# Substitutions in a minibinder against an AAA+ ATPase domain-containing protein

The binder covers a surface of an AAA+ ATPase domain-containing protein made of an exposed β-strand and the helices on either side, where hydrophobic side chains lie among lysine and arginine. The 77-residue minibinder pairs one of its own strands with the target strand, sets its first helix along one side and extends a loop over the other. All structures and binding outcomes described here come from computation, not experiment.

Target sequence: MDFDWLRKHGSFPKENAEAYDVVKKYSDNLKANLDSGKGLILRGPAGTGKTSIAVSILKQAMALGKGCLMISMPNLLDTMLTLSKGDNVAYLRFEQKLRNIPLLLLDDFGAEYSKSDWVPSKVESIIIDRYNRMKPIILTTNYSDAWTEKNYSQRVYDRLRGEYAVAIFNGASHR

Starting binder sequence: SKKTFKNEFGPGQFEFYAEVPEIQNKLLLEIALFFHENPDPKKKVKFLKKHLKKYEKEMLPELKEAIEENIKYYEKQ

Predicted complex (target, then binder):
Amino acid sequence: MDFDWLRKHGSFPKENAEAYDVVKKYSDNLKANLDSGKGLILRGPAGTGKTSIAVSILKQAMALGKGCLMISMPNLLDTMLTLSKGDNVAYLRFEQKLRNIPLLLLDDFGAEYSKSDWVPSKVESIIIDRYNRMKPIILTTNYSDAWTEKNYSQRVYDRLRGEYAVAIFNGASHR
Amino acid sequence: SKKTFKNEFGPGQFEFYAEVPEIQNKLLLEIALFFHENPDPKKKVKFLKKHLKKYEKEMLPELKEAIEENIKYYEKQ
């Protein structure tokens, strides 16, 4: 396995052995997972290597011929809001890309709050559309006890975790 | 065929395609990882300028353009 976290210092904490096993199983079966729309959730505190692992999976997906898009949730929400205010063609193209890109990496999922009611609802719609059309998503998230049922991030997470592989990271940062 | 590195979605978005030479995706992945580790816009600009200068001859024009657009964006932050 050629994950970039080995490049960073060659060790992984004992408390994360189970999470790495989930990632290894997902990566070893990557083509089948991508073809069936099975995504991956990387959950845990900041600095546990989740994003580096997700990027390594993107590299493998590209070697399988899959186009990929990586975007943080704050940037996603800001981009949708900005485009909606002034450039309808660019907005529709961005939304179409989110719905149709073979593999979508959503970085820092669930840490963002929005005053706009429609943007979070549209993002949820896009994610559910991808789920129903077997277009996989890789999520990185810094799990938060502040999530509630009114928070769209929790609803989306609960929907996806039933079918997705879930790797839960614990412990101190290794950055 | 699809334009490979045009930054159609704004700074901080990284779109990767299998149809381009591997070096292009590698250079873009290095930027994505740096941005993740370094949220400071000033550090992002410094890295992007250094990355551009170091690899300019190996970059497709579309990747160079996307990097230049990101430099302009982050200089305003």
């Amino acid at each position: 396995m050629d994950f970039d976290w080995l490049r960073k210092h060659g060790s992984f904490p004992k408390e994360n052995a189970e999470a790495y096993d989930v990632v290894k199983k997902y990566s070893d079966n990557l083509k089948a997972n991508l073809d069936s729309g099975k995504g991956l959730i990387l959950r845990g505190p900041a600095g546990t290597g989740k994003t580096s692992i997700a990027v390594s999976i993107l590299k493998q997906a590209m070697a399988l011929g899959k186009g990929c898009l990586m975007i943080s949730m704050p940037n996603l929400l800001d981009t949708m809001l900005t485009l909606s205010k002034g450039d309808n063609v660019a907005y529709l193209r961005f939304e179409q890309k989110l719905r149709n890109i073979p593999l979508l990496l959503l970085d820092d999922f669930g840490a963002e709050y929005s005053k706009s009611d429609w943007v979070p609802s549209k993002v949820e719609s896009i994610i559910i559309d991808r789920y129903n059309r077997m277009k996989p998503i890789i999520l990185t998230t810094n799990y938060s006890d502040a999530w509630t049922e009114k928070n769209y991030s929790q609803r989306v997470y609960d929907r996806l975790r039933g079918e997705y592989a879930v790797a839960i990271f614990n412990g101190a940062s290794h950055r | 065929s699809k334009k490979t590195f045009k930054n159609e979605f704004g700074p901080g978005q990284f779109e990767f395609y299998a149809e381009v030479p591997e070096i292009q995706n590698k250079l873009l992945l290095e930027i994505a990882l740096f941005f993740h580790e370094n949220p400071d816009p000033k550090k992002k600009v410094k890295f992007l300028k250094k990355h551009l200068k170091k690899y300019e001859k190996e970059m497709l024009p579309e990747l160079k353009e996307a990097i230049e657009e990101n430099i302009k964006y982050y200089e305003k932050q």

Each round makes one substitution in the binder and is compared with the best design so far. A substitution carries forward only where stated.

## The strand exit and the first helix

Round 1 makes A18P in the loop after the binder strand, where alanine touches target G65. The substitution is likely to be strongly beneficial for binding relative to the starting design, and it is kept. Proline contacts target M62, G65, K66 and G67. Its ring probably fits against this turn in the target while stiffening the binder loop.

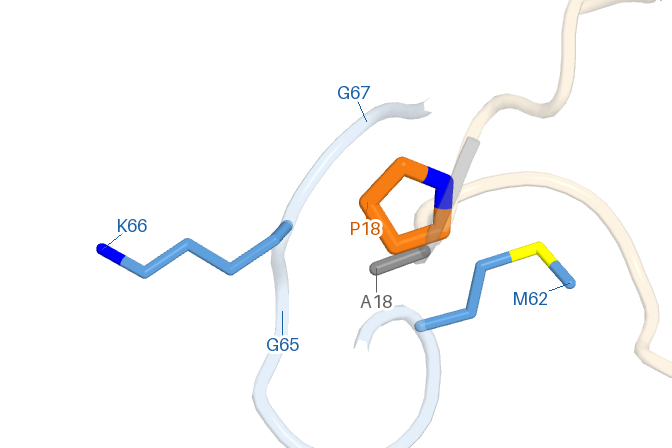
A18P is shown with target M62, G65, K66 and G67, with the old side chain gray, the new one orange and target residues blue. Dashes in these pictures mark polar contacts in a single prediction; the discussion ignores those that don't recur across predictions.

Round 2 makes K26D in the first helix, where lysine has no lasting contact with the target. Predicted binding improves, and D26 is carried forward. The aspartate forms a salt bridge with target K59, and binder E22 now does the same. Exchanging a positive charge for a negative one plausibly creates an acidic site for that lysine.

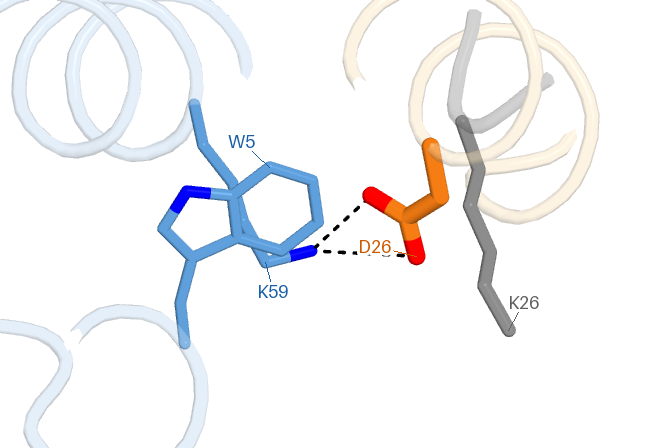
K26D is shown with target W5 and K59.

Round 3 makes N25L at a helix position that rests against target M62. Built into the best design so far, it is predicted to loosen binding greatly. Leucine still touches M62, but binder P18 loses target M62 and G67, and binder L29 also loses M62. The cost may lie in disturbed packing nearby.

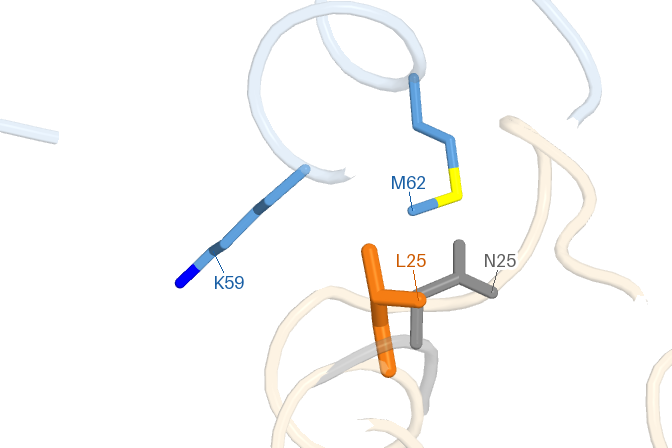
N25L is shown with target K59 and M62.

Round 4 makes E22N, replacing the helix glutamate that pairs with target K59. With E22N introduced, computed affinity falls. Asparagine makes no persistent target contact, although binder L33 gains one with target W5. Loss of the salt bridge is the likely cause.

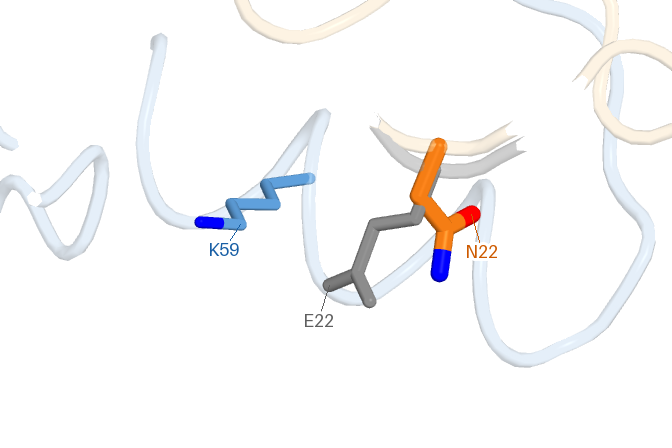
E22N is shown with target K59.

Round 5 makes L33E farther along the helix, where leucine lies against target H9, T51 and S52. The prediction classes it as affinity-reducing. Glutamate retains only S52, to which it hydrogen-bonds, and the bridge from binder E22 to target K59 disappears. One hydrogen bond probably cannot repay the lost packing and the cost of partly burying a charge.

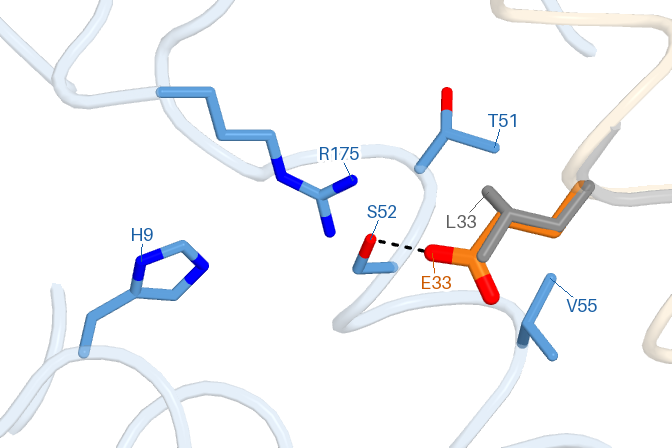
L33E is shown with target H9, T51, S52, V55 and R175.

## The paired strand and its flanking loops

Round 6 makes Q13V just before the binder strand, where glutamine touches target I71 and hydrogen-bonds to target T79. The variant is expected to come out ahead of the best design so far, and V13 joins P18 and D26. Valine gives up the hydrogen bond and nestles against target L69, I71 and F94. This hydrophobic patch appears to prefer a compact nonpolar side chain.

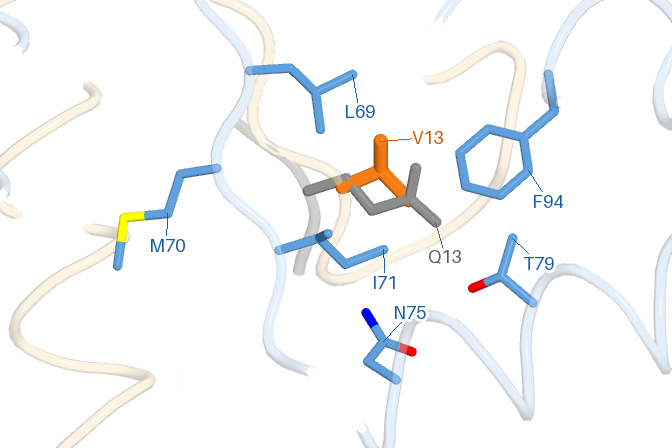
Q13V is shown with target L69, I71, T79 and F94.

Round 7 makes E15W in the strand, where glutamate lies along target K97 and forms a salt bridge with it. The substitution is likely to be detrimental to binding. Tryptophan touches K97 and target L69 but cannot pair with the lysine's charge, which suggests that the salt bridge is worth more than the added nonpolar contact.

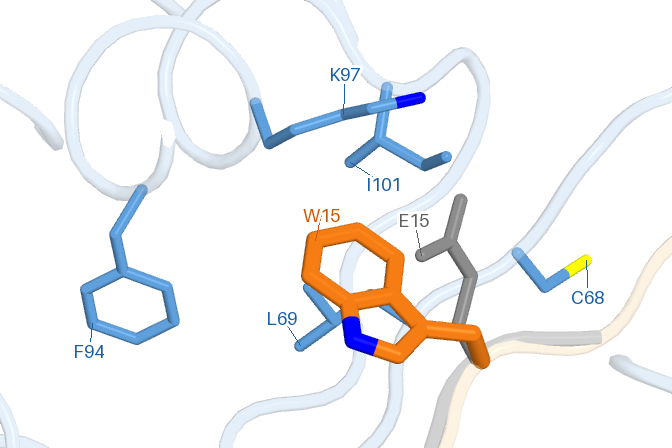
E15W is shown with target C68, L69, F94, K97 and I101.

Round 8 makes P18Q, replacing the proline that meets target M62, G65, K66 and G67. Modelled binding deteriorates. Glutamine reaches only G65; elsewhere, binder L29 gains target K59 and binder L33 loses target T51. Glutamine thus resembles the original alanine, consistent with ring shape and rigidity mattering more here than side-chain length.

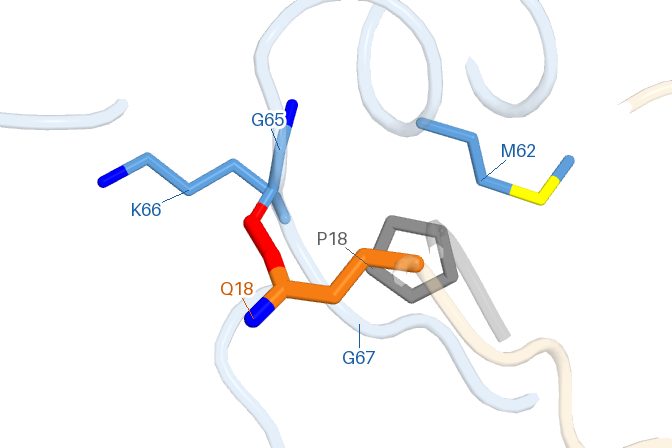
P18Q is shown with target M62, G65, K66 and G67.

## Along the helix face

Round 9 makes E22W, again at the glutamate bridged to target K59. Placed in the best design so far, it is predicted to weaken binding. Tryptophan finds no stable partner on the target. New contacts from binder E15 to target L69 and from binder L29 to K59 apparently do not make up for the missing charge pair.

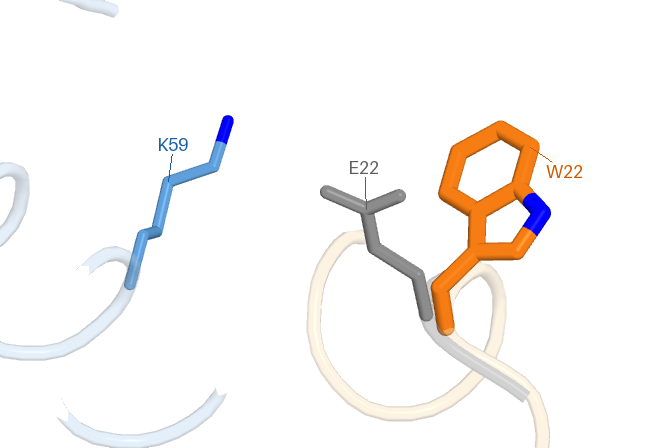
E22W is shown with target K59.

Round 10 makes H36F near the end of the helix, where histidine touches target T51 and hydrogen-bonds to both T51 and target D107. With phenylalanine in place, predicted affinity drops. The new ring contacts target T51, M70, I71, S72 and D107 but forms neither hydrogen bond. This polar site seems to value hydrogen bonding above broader contact.

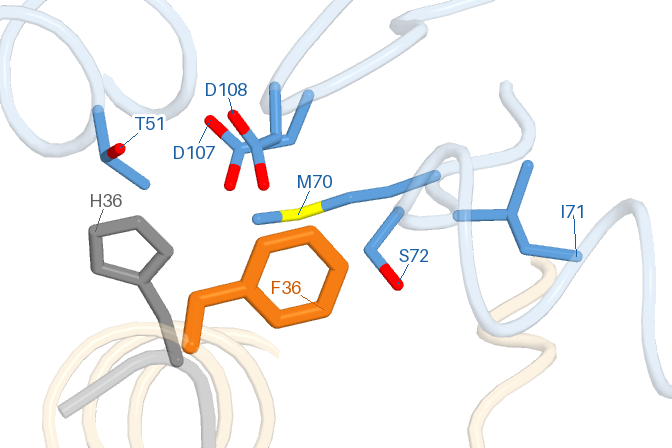
H36F is shown with target T51, M70, I71, S72 and D107.

Round 11 makes N25Y at the asparagine beside target M62. It is computed to be strongly affinity-reducing. Tyrosine touches target K59 and M62, and binder E15 and E22 gain packing with target L69 and K59, respectively, while binder V13 loses target I71. These contacts do not explain so large a loss.

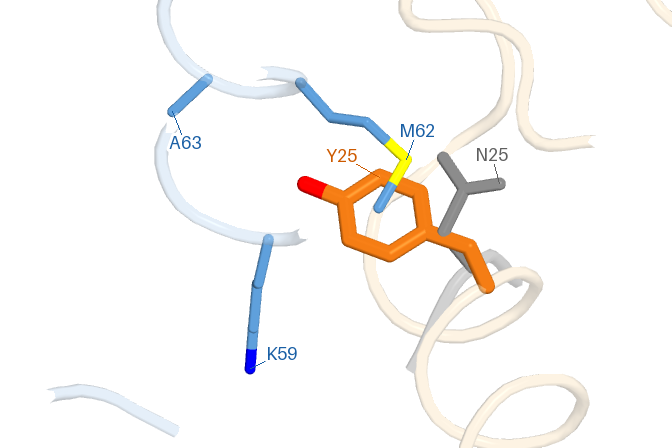
N25Y is shown with target K59, M62 and A63.

## The target strand and its neighbouring helices

Round 12 makes F9D in the binder loop, where phenylalanine sits among target L83, R93, F94 and K97. The variant is expected to come out about level with the best design so far, and F9 stays. Aspartate forms salt bridges with R93 and K97 and still touches F94, while binder E8 gains a backbone hydrogen bond to R93. Charge pairing seems to offset the lost aromatic packing.

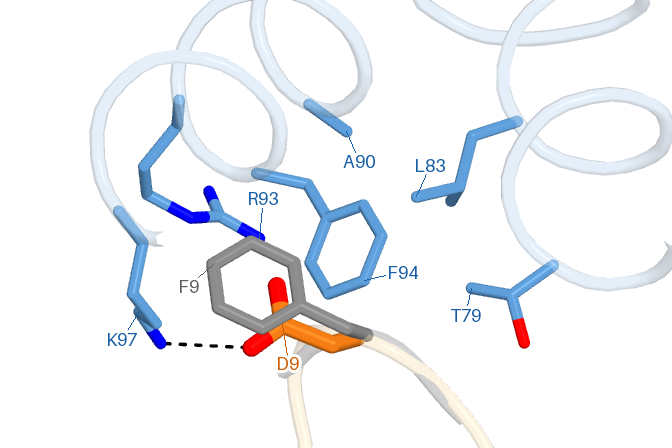
F9D is shown with target L83, R93, F94 and K97.

Round 13 makes A32Y at a helix alanine that touches target M70. The substitution is likely to be neutral for binding and is not kept. Tyrosine retains M70 and adds packing and a hydrogen bond with target D107. Binder V13 and L29 gain contacts, but binder F14 loses its packing with M70 and binder L33 loses target T51, so gains and losses may cancel.

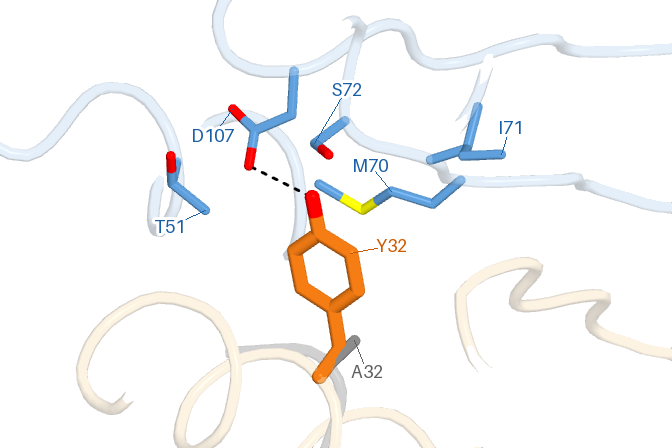
A32Y is shown with target T51, M70 and D107.

Round 14 makes E22Q, exchanging the glutamate paired with target K59 for an amide of nearly the same shape. Predicted binding declines against the best design so far. Glutamine only grazes K59. Together with the asparagine and tryptophan variants, this points to negative charge as the useful property at binder position 22.

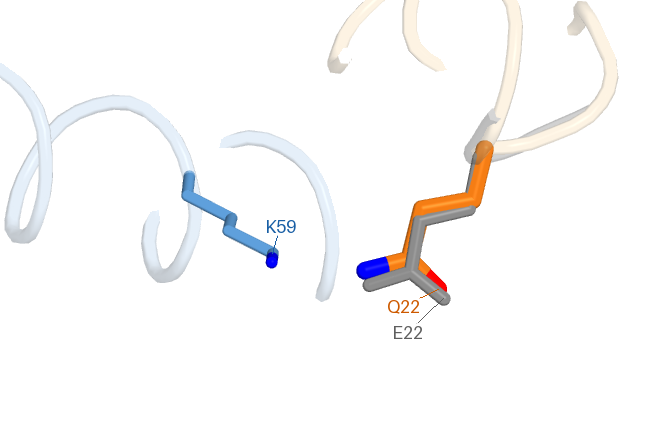
E22Q is shown with target K59.

Round 15 makes N25W, returning to the asparagine that touches target M62. Introduced into the best design so far, it is predicted to leave binding about the same, and N25 stays. Tryptophan spreads across target K59, M62 and A63, and binder E22 and L29 both gain packing with K59. Since this larger residue is tolerated, bulk alone cannot account for the leucine and tyrosine results, and the contacts leave the difference unresolved.

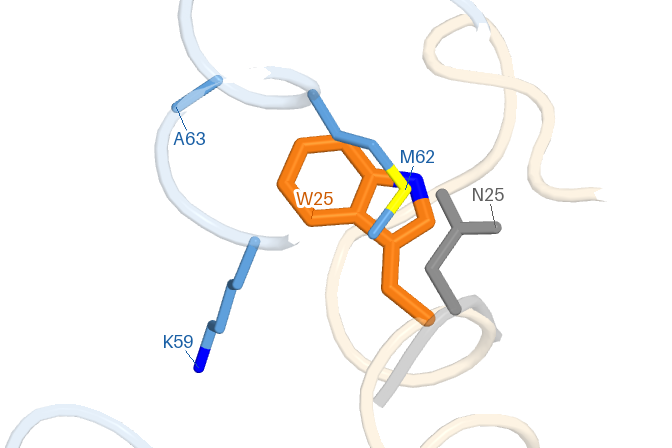
N25W is shown with target K59, M62 and A63.

Round 16 makes F14P in the binder strand, where phenylalanine lies against target M70 and shares a backbone hydrogen bond with it. With proline introduced, computed affinity falls sharply. The binder can no longer be placed reliably on the target, so new contacts cannot be assigned. Proline lacks a backbone amide hydrogen and fits poorly in strands, so it probably disrupts the pairing.

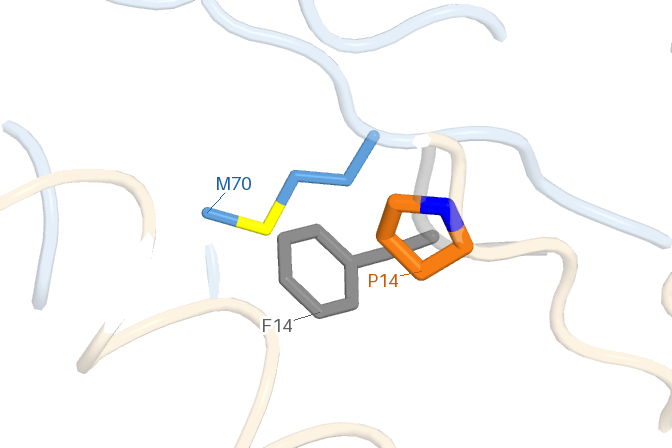
F14P is shown with target M70.

## The whole interface

The best design overall carries Q13V+A18P+K26D. It is predicted to bind far better than the starting design, and its interface is modelled with confidence.

Final binder sequence: SKKTFKNEFGPGVFEFYPEVPEIQNDLLLEIALFFHENPDPKKKVKFLKKHLKKYEKEMLPELKEAIEENIKYYEKQ

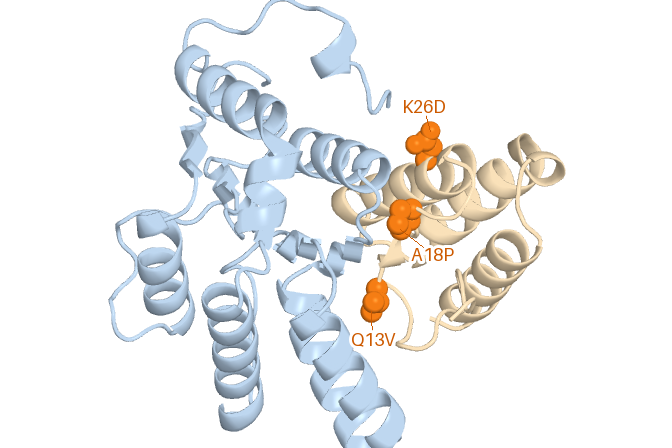
The final complex is shown with the target pale blue, the binder pale orange and the side chains that differ from the start as orange spheres.

The predictions favor a binder built around an intact strand, with F14 and F16 paired through their backbones to target M70 and C68. Around that strand, they favor a compact hydrophobic residue at binder position 13 for target L69, I71 and F94, and proline at position 18 for the target turn from G65 to G67. Acidic side chains suit position 15, facing target K97, and positions 22 and 26, facing target K59. Farther along the binder helix, leucine is preferred to glutamate at 33, and a hydrogen-bonding histidine to phenylalanine at 36.

Binder position 9 accepts phenylalanine or aspartate, and position 32 alanine or tyrosine, with little predicted difference. Position 25 is most safely left as asparagine, since tryptophan brings no computed gain and leucine and tyrosine bring large losses. The predictions also disfavor proline at strand position 14, removal of the charge at 22, and trading the polar interactions at 15 or 36 for more aromatic contact.